# Side-chain requirements of a minibinder against CsoR

The target was the bacterial copper-sensing transcriptional repressor CsoR: MKNSDNAILTKRVKPKKGSLAALPQAKRQTQLLIRTIVGHVNGIAKMIEEERYCIDILKQITAVQALLSKLGYTLSENHMKHCVRQAVLEGQGEEKIAELMETLKYLRNL

The starting design was a 75-residue minibinder: SMSLEEMQRQGRRLLREFREEARTPAERVTLEASDELVYFLLDRIAQGQTGMARIFLVFAEILAENIEMLRKRNA

Modelled complex:
């Protein structure tokens, strides 16, 4: 029998806000890009339903992959601007450069 | 548009400028930490991850811009 009836209370945690909160221009740029991506994905779904020629669908998939890569690099560039500024101005260089390197791992296939 | 080689050459030039102008402890720590990041990026470029050339150039540009901003603030 567990003697821990006073189990740790779990509190719902809000998602952490990132550098986009401080970069409204970057937020608008990425919002426009993701809207374009969603439109293309919806188009691919429609082409599949219409039984379009496989190569035509594959061309659209390739276009979506390019747009997702652009989105990933755009997010990374804007995060990098934030991290480098904090490193240089606020003295957190080791932590901020390490954070940036961690972010760049998500670009490995792009 | 810039070629892969041009991006790397420009990035190295800007980092050389940062090294010559870095003065504060925060700037020196950032320079020291950036050596590891630069090796990471150049290694990934050599492995064929060519999008990292753009990341390298943007990193170098941001460093140079922040140093310029600090020099204007202290002038």
């Amino acid at each position: 029998m567990k003697n821990s009836d006073n189990a740790i209370l779990t509190k719902r945690v809000k998602p952490k806000k990132g550098s986009l909160a401080a970069l409204p221009q970057a937020k608008r740029q990425t919002q426009l890009l993701i809207r374009t991506i969603v439109g293309h994905v919806n188009g691919i779904a429609k082409m599949i339903e219409e039984e379009r020629y496989c190569i035509d669908i594959l061309k659209q998939i390739t276009a979506v992959q390019a747009l997702l890569s652009k989105l990933g690099y755009t997010l990374s560039e804007n995060h990098m601007k934030h991290c480098v500024r904090q490193a240089v101005l606020e003295g957190q260089g080791e932590e901020k450069i390490a954070e940036l390197m961690e972010t760049l791992k998500y670009l490995r296939n792009l | 548009s810039m070629s892969l080689e041009e991006m790397q050459r420009q990035g190295r030039r800007l980092l050389r400028e940062f090294r010559e102008e870095a003065r504060t402890p925060a700037e020196r720590v950032t320079l020291e930490a950036s050596d590891e990041l630069v090796y990471f990026l150049l290694d990934r470029i050599a492995q064929g991850q060519t999008g990292m050339a753009r990341i390298f150039l943007v990193f170098a540009e941001i460093l140079a811009e922040n140093i310029e901003m600090l020099r204007k603030r202290n002038a």

The site was largely helical, spanning target residues Tyr73 to Arg108. Binder helix 2 lay along the target's Glu94, Ile97, Met101 and Leu104, while helix 3 covered its Tyr73, Glu77, Met80, Val84 and Val88. All structures and outcomes described here were computed from models of the interface, not measured.

## Helix 3 and the hydrophobic centre

Swapping in I62W was predicted to leave the binder far weaker than the start, which remained the running best. Binder Ile62 had rested against target Met80, Lys81 and Val84. With tryptophan no reliable pose emerged, suggesting that the indole was too bulky for this spot.

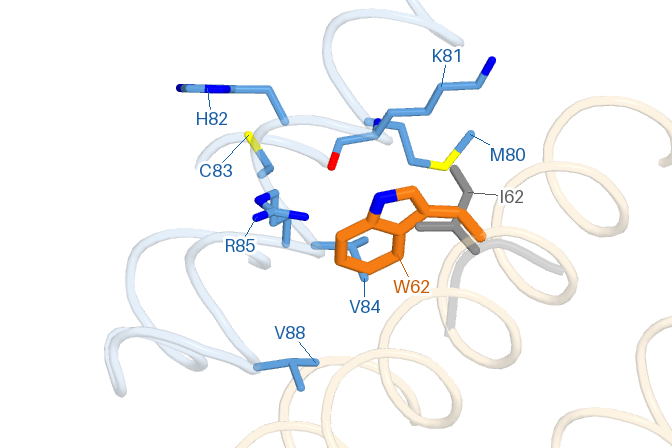
I62W overlaid on the earlier pose near target Met80, Lys81 and Val84, with the old side chain gray, the new one orange and target residues blue. Only one of the repeated predictions is pictured each time, with dashes for its possible hydrogen bonds; the description keeps to bonds found in a majority of the models.

The binder with F40I+I55L was predicted to outbind the running best, and replaced it. Binder residue 40 kept target Leu104 but released Met101. Leu55 exchanged the isoleucine's contacts with target Leu104 and Leu107 for Ser76 and Glu77, retaining Tyr73 and Met80. Meanwhile, binder Leu37 and Met52 reached target Leu104, and binder Arg44 hydrogen-bonded to its backbone. This repacking may explain the gain, though neither mutation was isolated.

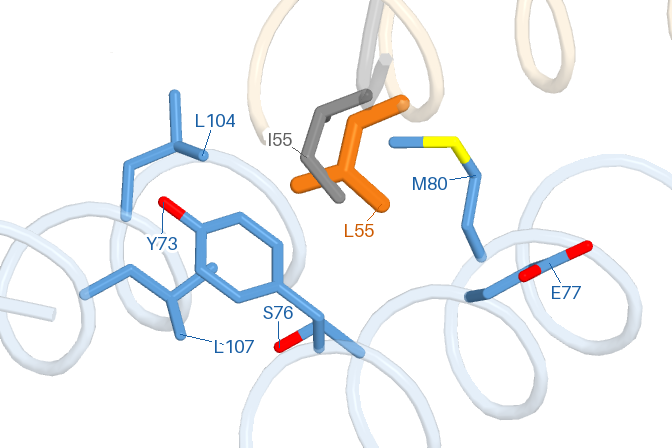
I55L among target Tyr73, Ser76, Glu77, Met80, Leu104 and Leu107.

With M69K in place, the binder roughly matched the running best in predicted binding, and the mutation was not kept. Neither side chain held a steady target contact, which probably explains why the added charge mattered little.

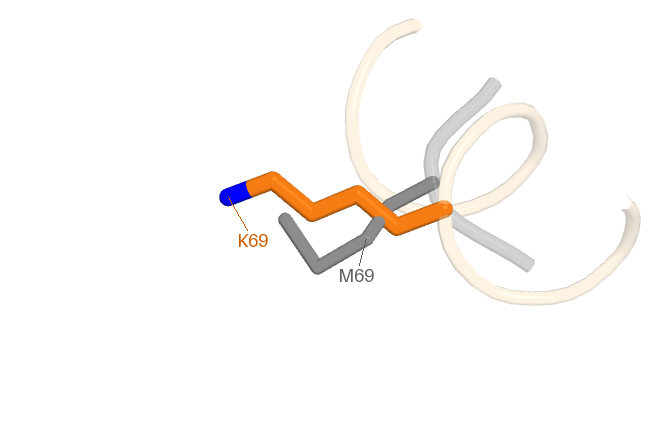
M69K, with no target residue near enough to draw.

Introducing S34V+I62Y gave a far weaker predicted binder. Binder Ser34 had only grazed target Ile97, whereas Ile62 sat centrally, and the new design could not be placed reliably. An oversized ring at 62 would agree with the tryptophan result, although Val34 may have contributed.

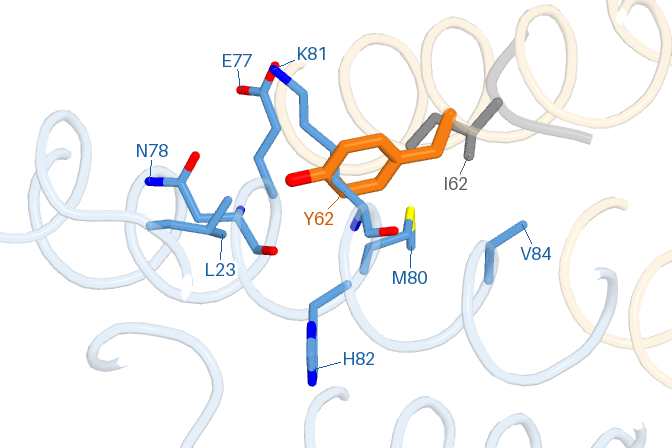
I62Y overlaid on the earlier pose near target Met80, Lys81 and Val84.

## Helix 2 and the adjoining face of helix 3

The binder with E32R was predicted to underperform the running best by a wide margin. Binder Glu32 had no stable target partner, yet reversing its charge left no dependable pose. The contacts did not explain this.

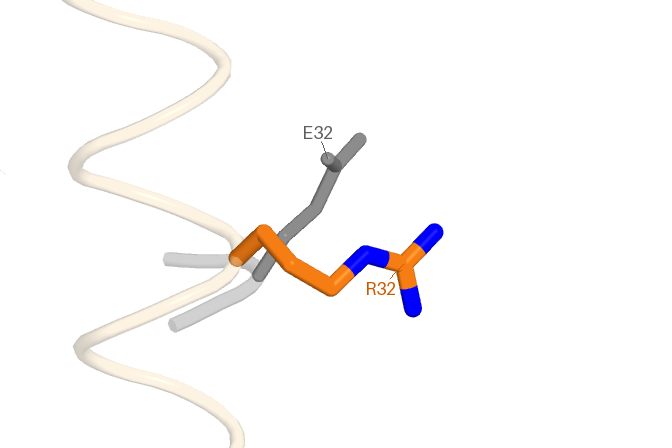
E32R, with no target residue within drawing distance.

With T30F+R54F in place, modelled binding fell far below the running best. Binder Thr30 had hydrogen-bonded to the backbone of target Ala87, and binder Arg54 had formed a salt bridge with target Glu77. Phenylalanine can do neither, so either loss could account for the absence of a convincing complex.

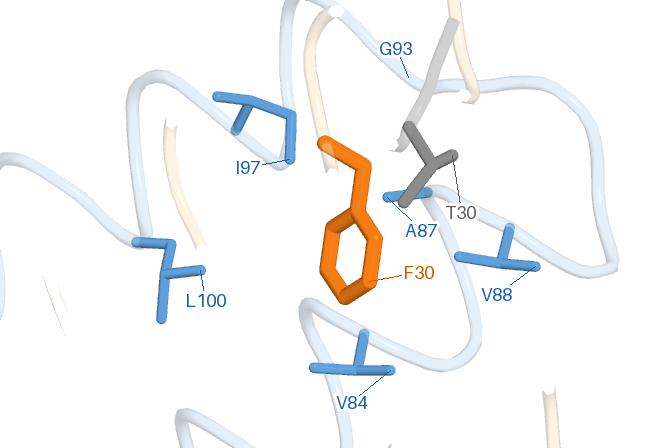
T30F near target Ala87, Val88, Gly93 and Ile97.

Swapping in V58M+L63W was expected to weaken binding. Binder Met58 touched target Glu77 and Lys81 as valine had, and Trp63 added target Val88 to the leucine's contact with Val84. The larger side chains perhaps fitted less comfortably, but their contacts showed no clear cause.

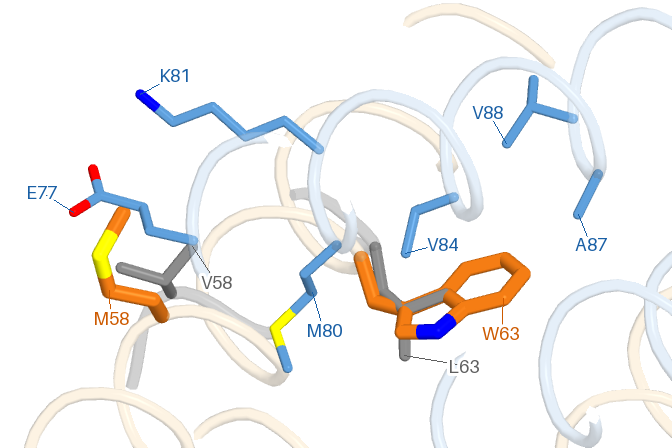
V58M+L63W beside target Glu77, Lys81, Val84 and Val88.

The binder with I40R far outbound the running best in the prediction and was carried forward. Binder residue 40 moved from target Leu104 to Met101. Elsewhere, binder Thr30 gained a hydrogen bond to the backbone of target Gly93, and binder Ile62 reached target Arg85 and Val88, although some packing on Leu100 and Leu104 was lost. The arginine formed no salt bridge, so the benefit may have come from its reach and a reseating of the helices.

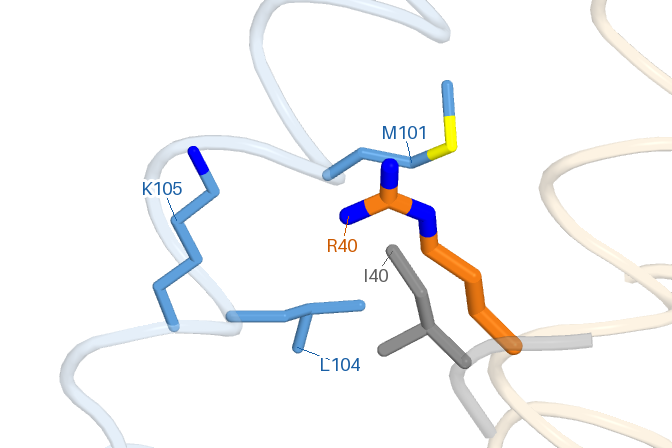
I40R beside target Met101, Leu104 and Lys105.

## The surface around target Arg85 and Glu94

With L41F+I62V+E65D in place, the binder was predicted to fall far short of the running best. Binder Phe41 engaged target Met80 and Leu104, but Val62 traded target Met80, Arg85 and Val88 for Lys81 and Val84. Asp65 lost the glutamate's salt bridge to target Arg85 and its contact with Leu89. Shortening these side chains plausibly outweighed the new aromatic packing.

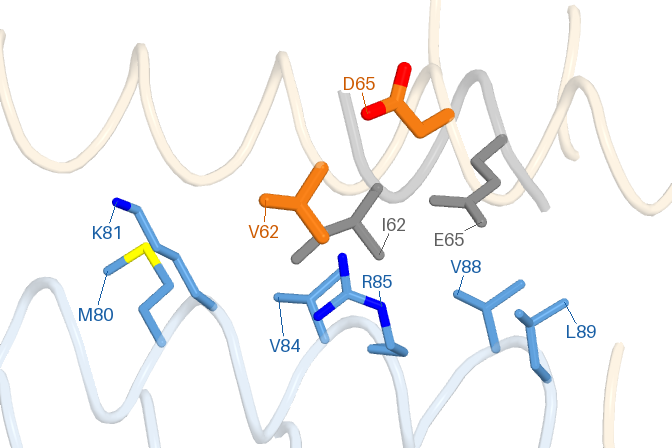
I62V+E65D near target Met80, Val84, Arg85 and Leu89.

Swapping in V29G left predicted binding about equal, and the running best stood. Binder Val29 had leaned on target Glu94, which glycine scarcely reached, so that contact appeared dispensable.

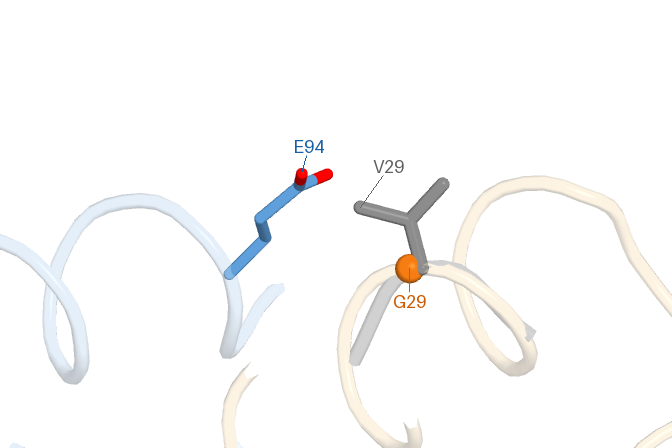
V29G beside target Glu94.

The binder with E65Y+N66D underperformed the running best in the models. Binder Tyr65 gave up the salt bridge to target Arg85, while Asp66 paired with target Lys81 and Arg85 instead of lying against Val88 and Leu89. Binder Thr30 also lost its bond to target Gly93. The new charge pairs apparently did not repay these losses.

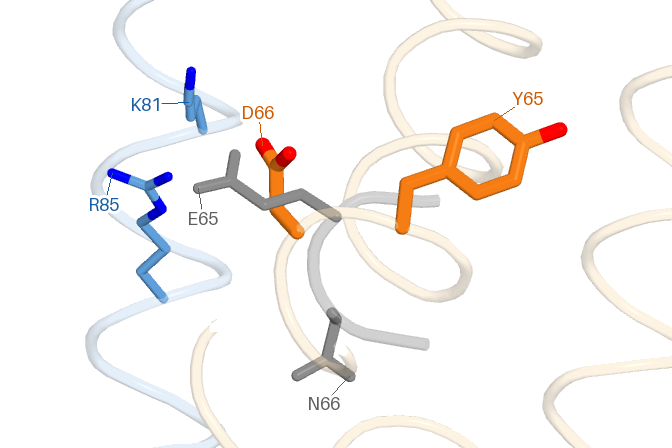
E65Y+N66D near target Lys81 and Arg85, with the old binder overlaid on the new pose.

With R44M+V58A+N66I in place, computed binding dropped far below the running best. Binder Met44 touched target Leu104 and Arg108 but lacked the arginine's hydrogen bond to the Leu104 backbone. Ala58 kept only target Glu77, losing Met80 and Lys81, and Ile66 shifted from target Leu89 toward Val84 and Arg85. Binder Thr30 again left target Gly93. The cost could not be assigned to one mutation.

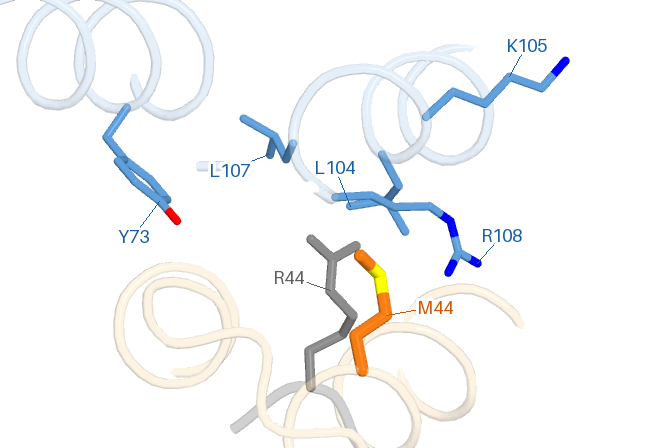
R44M near target Leu104, Lys105 and Arg108.

## The target helix from Glu94 to Arg108

Swapping in V29G+E32R+R40F was predicted to give a stronger binder, which became the running best. Binder Arg32 formed a salt bridge with target Glu94, and binder Thr30 gained a hydrogen bond to that residue's backbone. The restored Phe40 covered target Leu104 and Lys105 as well as Met101. Alone, V29G had been neutral, and E32R had been very damaging in an earlier background. Removing the valine may have opened a path to Glu94 for the arginine, but no design isolated that pairing.

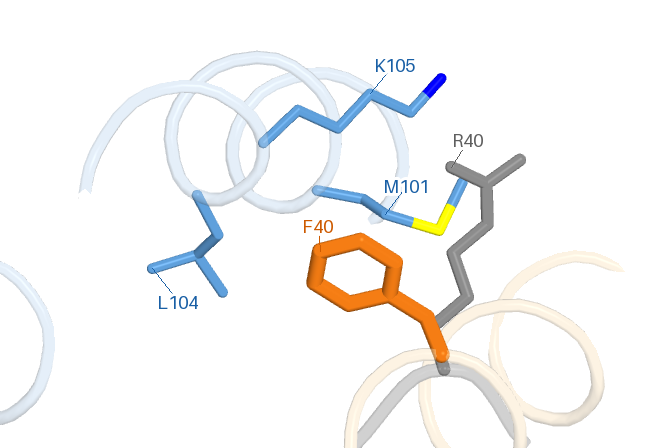
R40F against target Met101, Leu104 and Lys105.

The binder with S34L+M52Y was predicted to trail the running best by far. Binder Leu34 sat more fully on target Ile97 than serine had, while residue 52 left target Tyr73 to hydrogen-bond with the Leu104 backbone. The pose shifted and binder Thr30 lost its bond to target Glu94, suggesting that the added bulk displaced useful contacts.

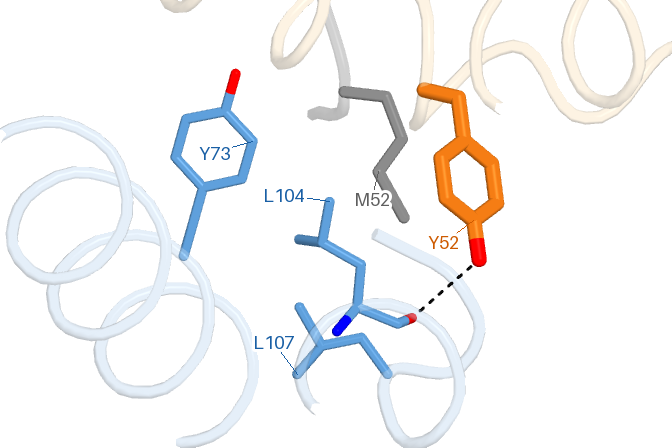
M52Y near target Tyr73, Leu104 and Leu107.

With E27T+L37V+F59L in place, predicted binding was far poorer than that of the running best. Binder Glu27 had only brushed target Gly91, and threonine made no lasting contact. Binder Val37 and Leu59 kept target Met101 and Met80 respectively, but both lost Ile97, and binder Thr30 lost its backbone hydrogen bonds. The smaller side chains probably left the centre underfilled.

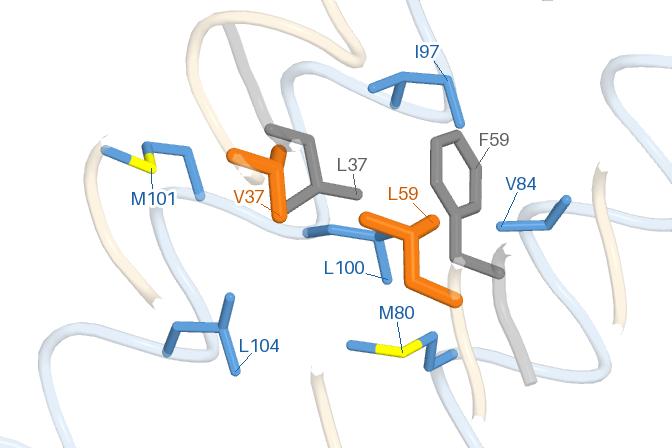
L37V+F59L near target Met80, Ile97 and Met101.

Introducing T30I+M69K was expected to leave the binder far weaker. Binder Ile30 still touched target Val88 and Gly93 but, lacking a hydroxyl, lost the hydrogen bonds to Gly93 and Glu94. This seemed the likelier cause, since M69K had been neutral earlier. However, binder Met69 now rested on target Leu89, which lysine hardly reached, so both mutations may have counted.

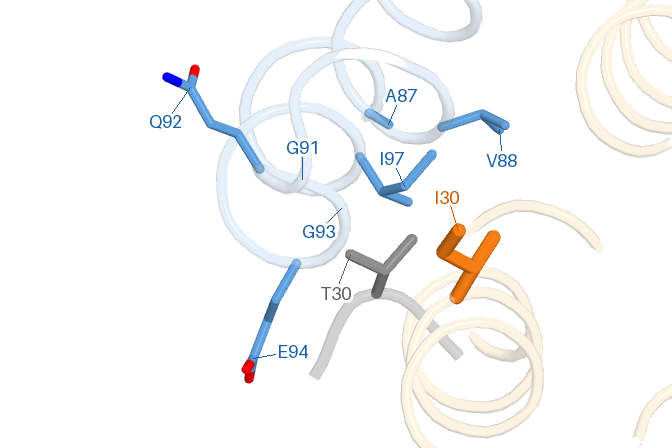
T30I beside target Val88, Gly93 and Glu94.

The binder with Q49P greatly underperformed the running best in the prediction. Binder Gln49, in the loop between helices 2 and 3, had only skimmed target Tyr73 and Arg108. Proline held neither, and distant contacts also disappeared, including binder Glu36 with target Met101 and binder Glu65 with target Leu89. Its constrained backbone may have altered the alignment of the helices.

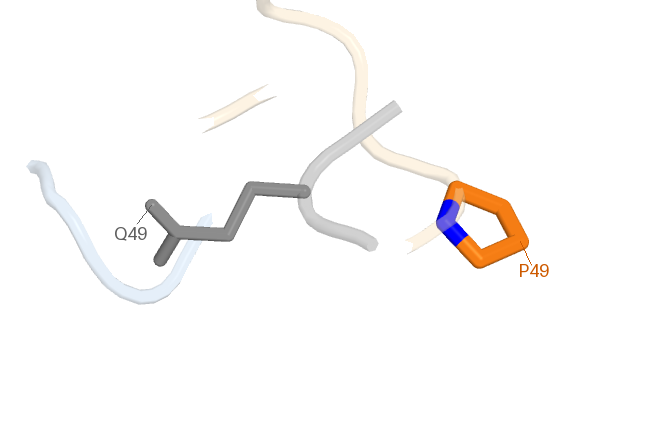
Q49P, with the old binder overlaid on the new pose and no target residue close enough to draw.

## What the predictions favored

The best design overall carried V29G+E32R+I55L relative to the start and was predicted to bind far better: SMSLEEMQRQGRRLLREFREEARTPAERGTLRASDELVYFLLDRIAQGQTGMARLFLVFAEILAENIEMLRKRNA

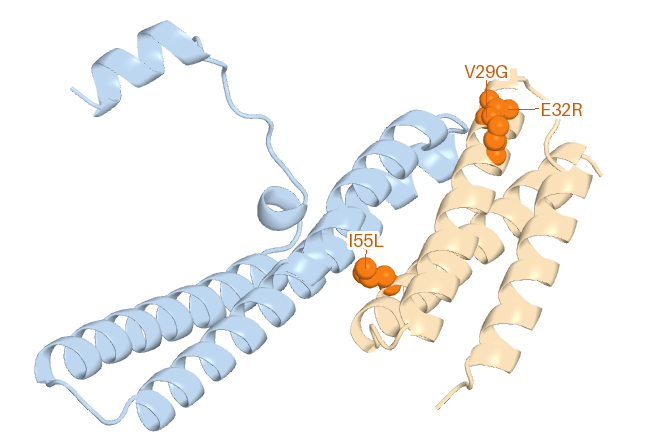
The final complex, with the target pale blue, the binder pale orange and side chains that differ from the start as orange spheres.

The predictions favored a closely fitted hydrophobic centre. Binder Leu37 and Phe59 covered target Ile97, while binder Val58, Phe59 and Ile62 surrounded target Met80. Binder Met52 and Leu55 met target Tyr73. At binder position 40, side chains long enough to reach target Met101 did well, with arginine or phenylalanine serving in different backgrounds.

Around this centre, the models favored precisely placed polar groups: binder Thr30 for the target backbone at Gly93 and Glu94, binder Arg54 for target Glu77, and binder Glu65 for target Arg85. Binder Arg32 paired with target Glu94 only when introduced alongside Gly29 and Phe40.

The clearest things to avoid were a large aromatic at binder position 62 and proline at 49. Designs with several mutations also argued, less directly, against removing the hydroxyl at 30, shrinking the central hydrophobic residues, or adding bulk at 34 and 52.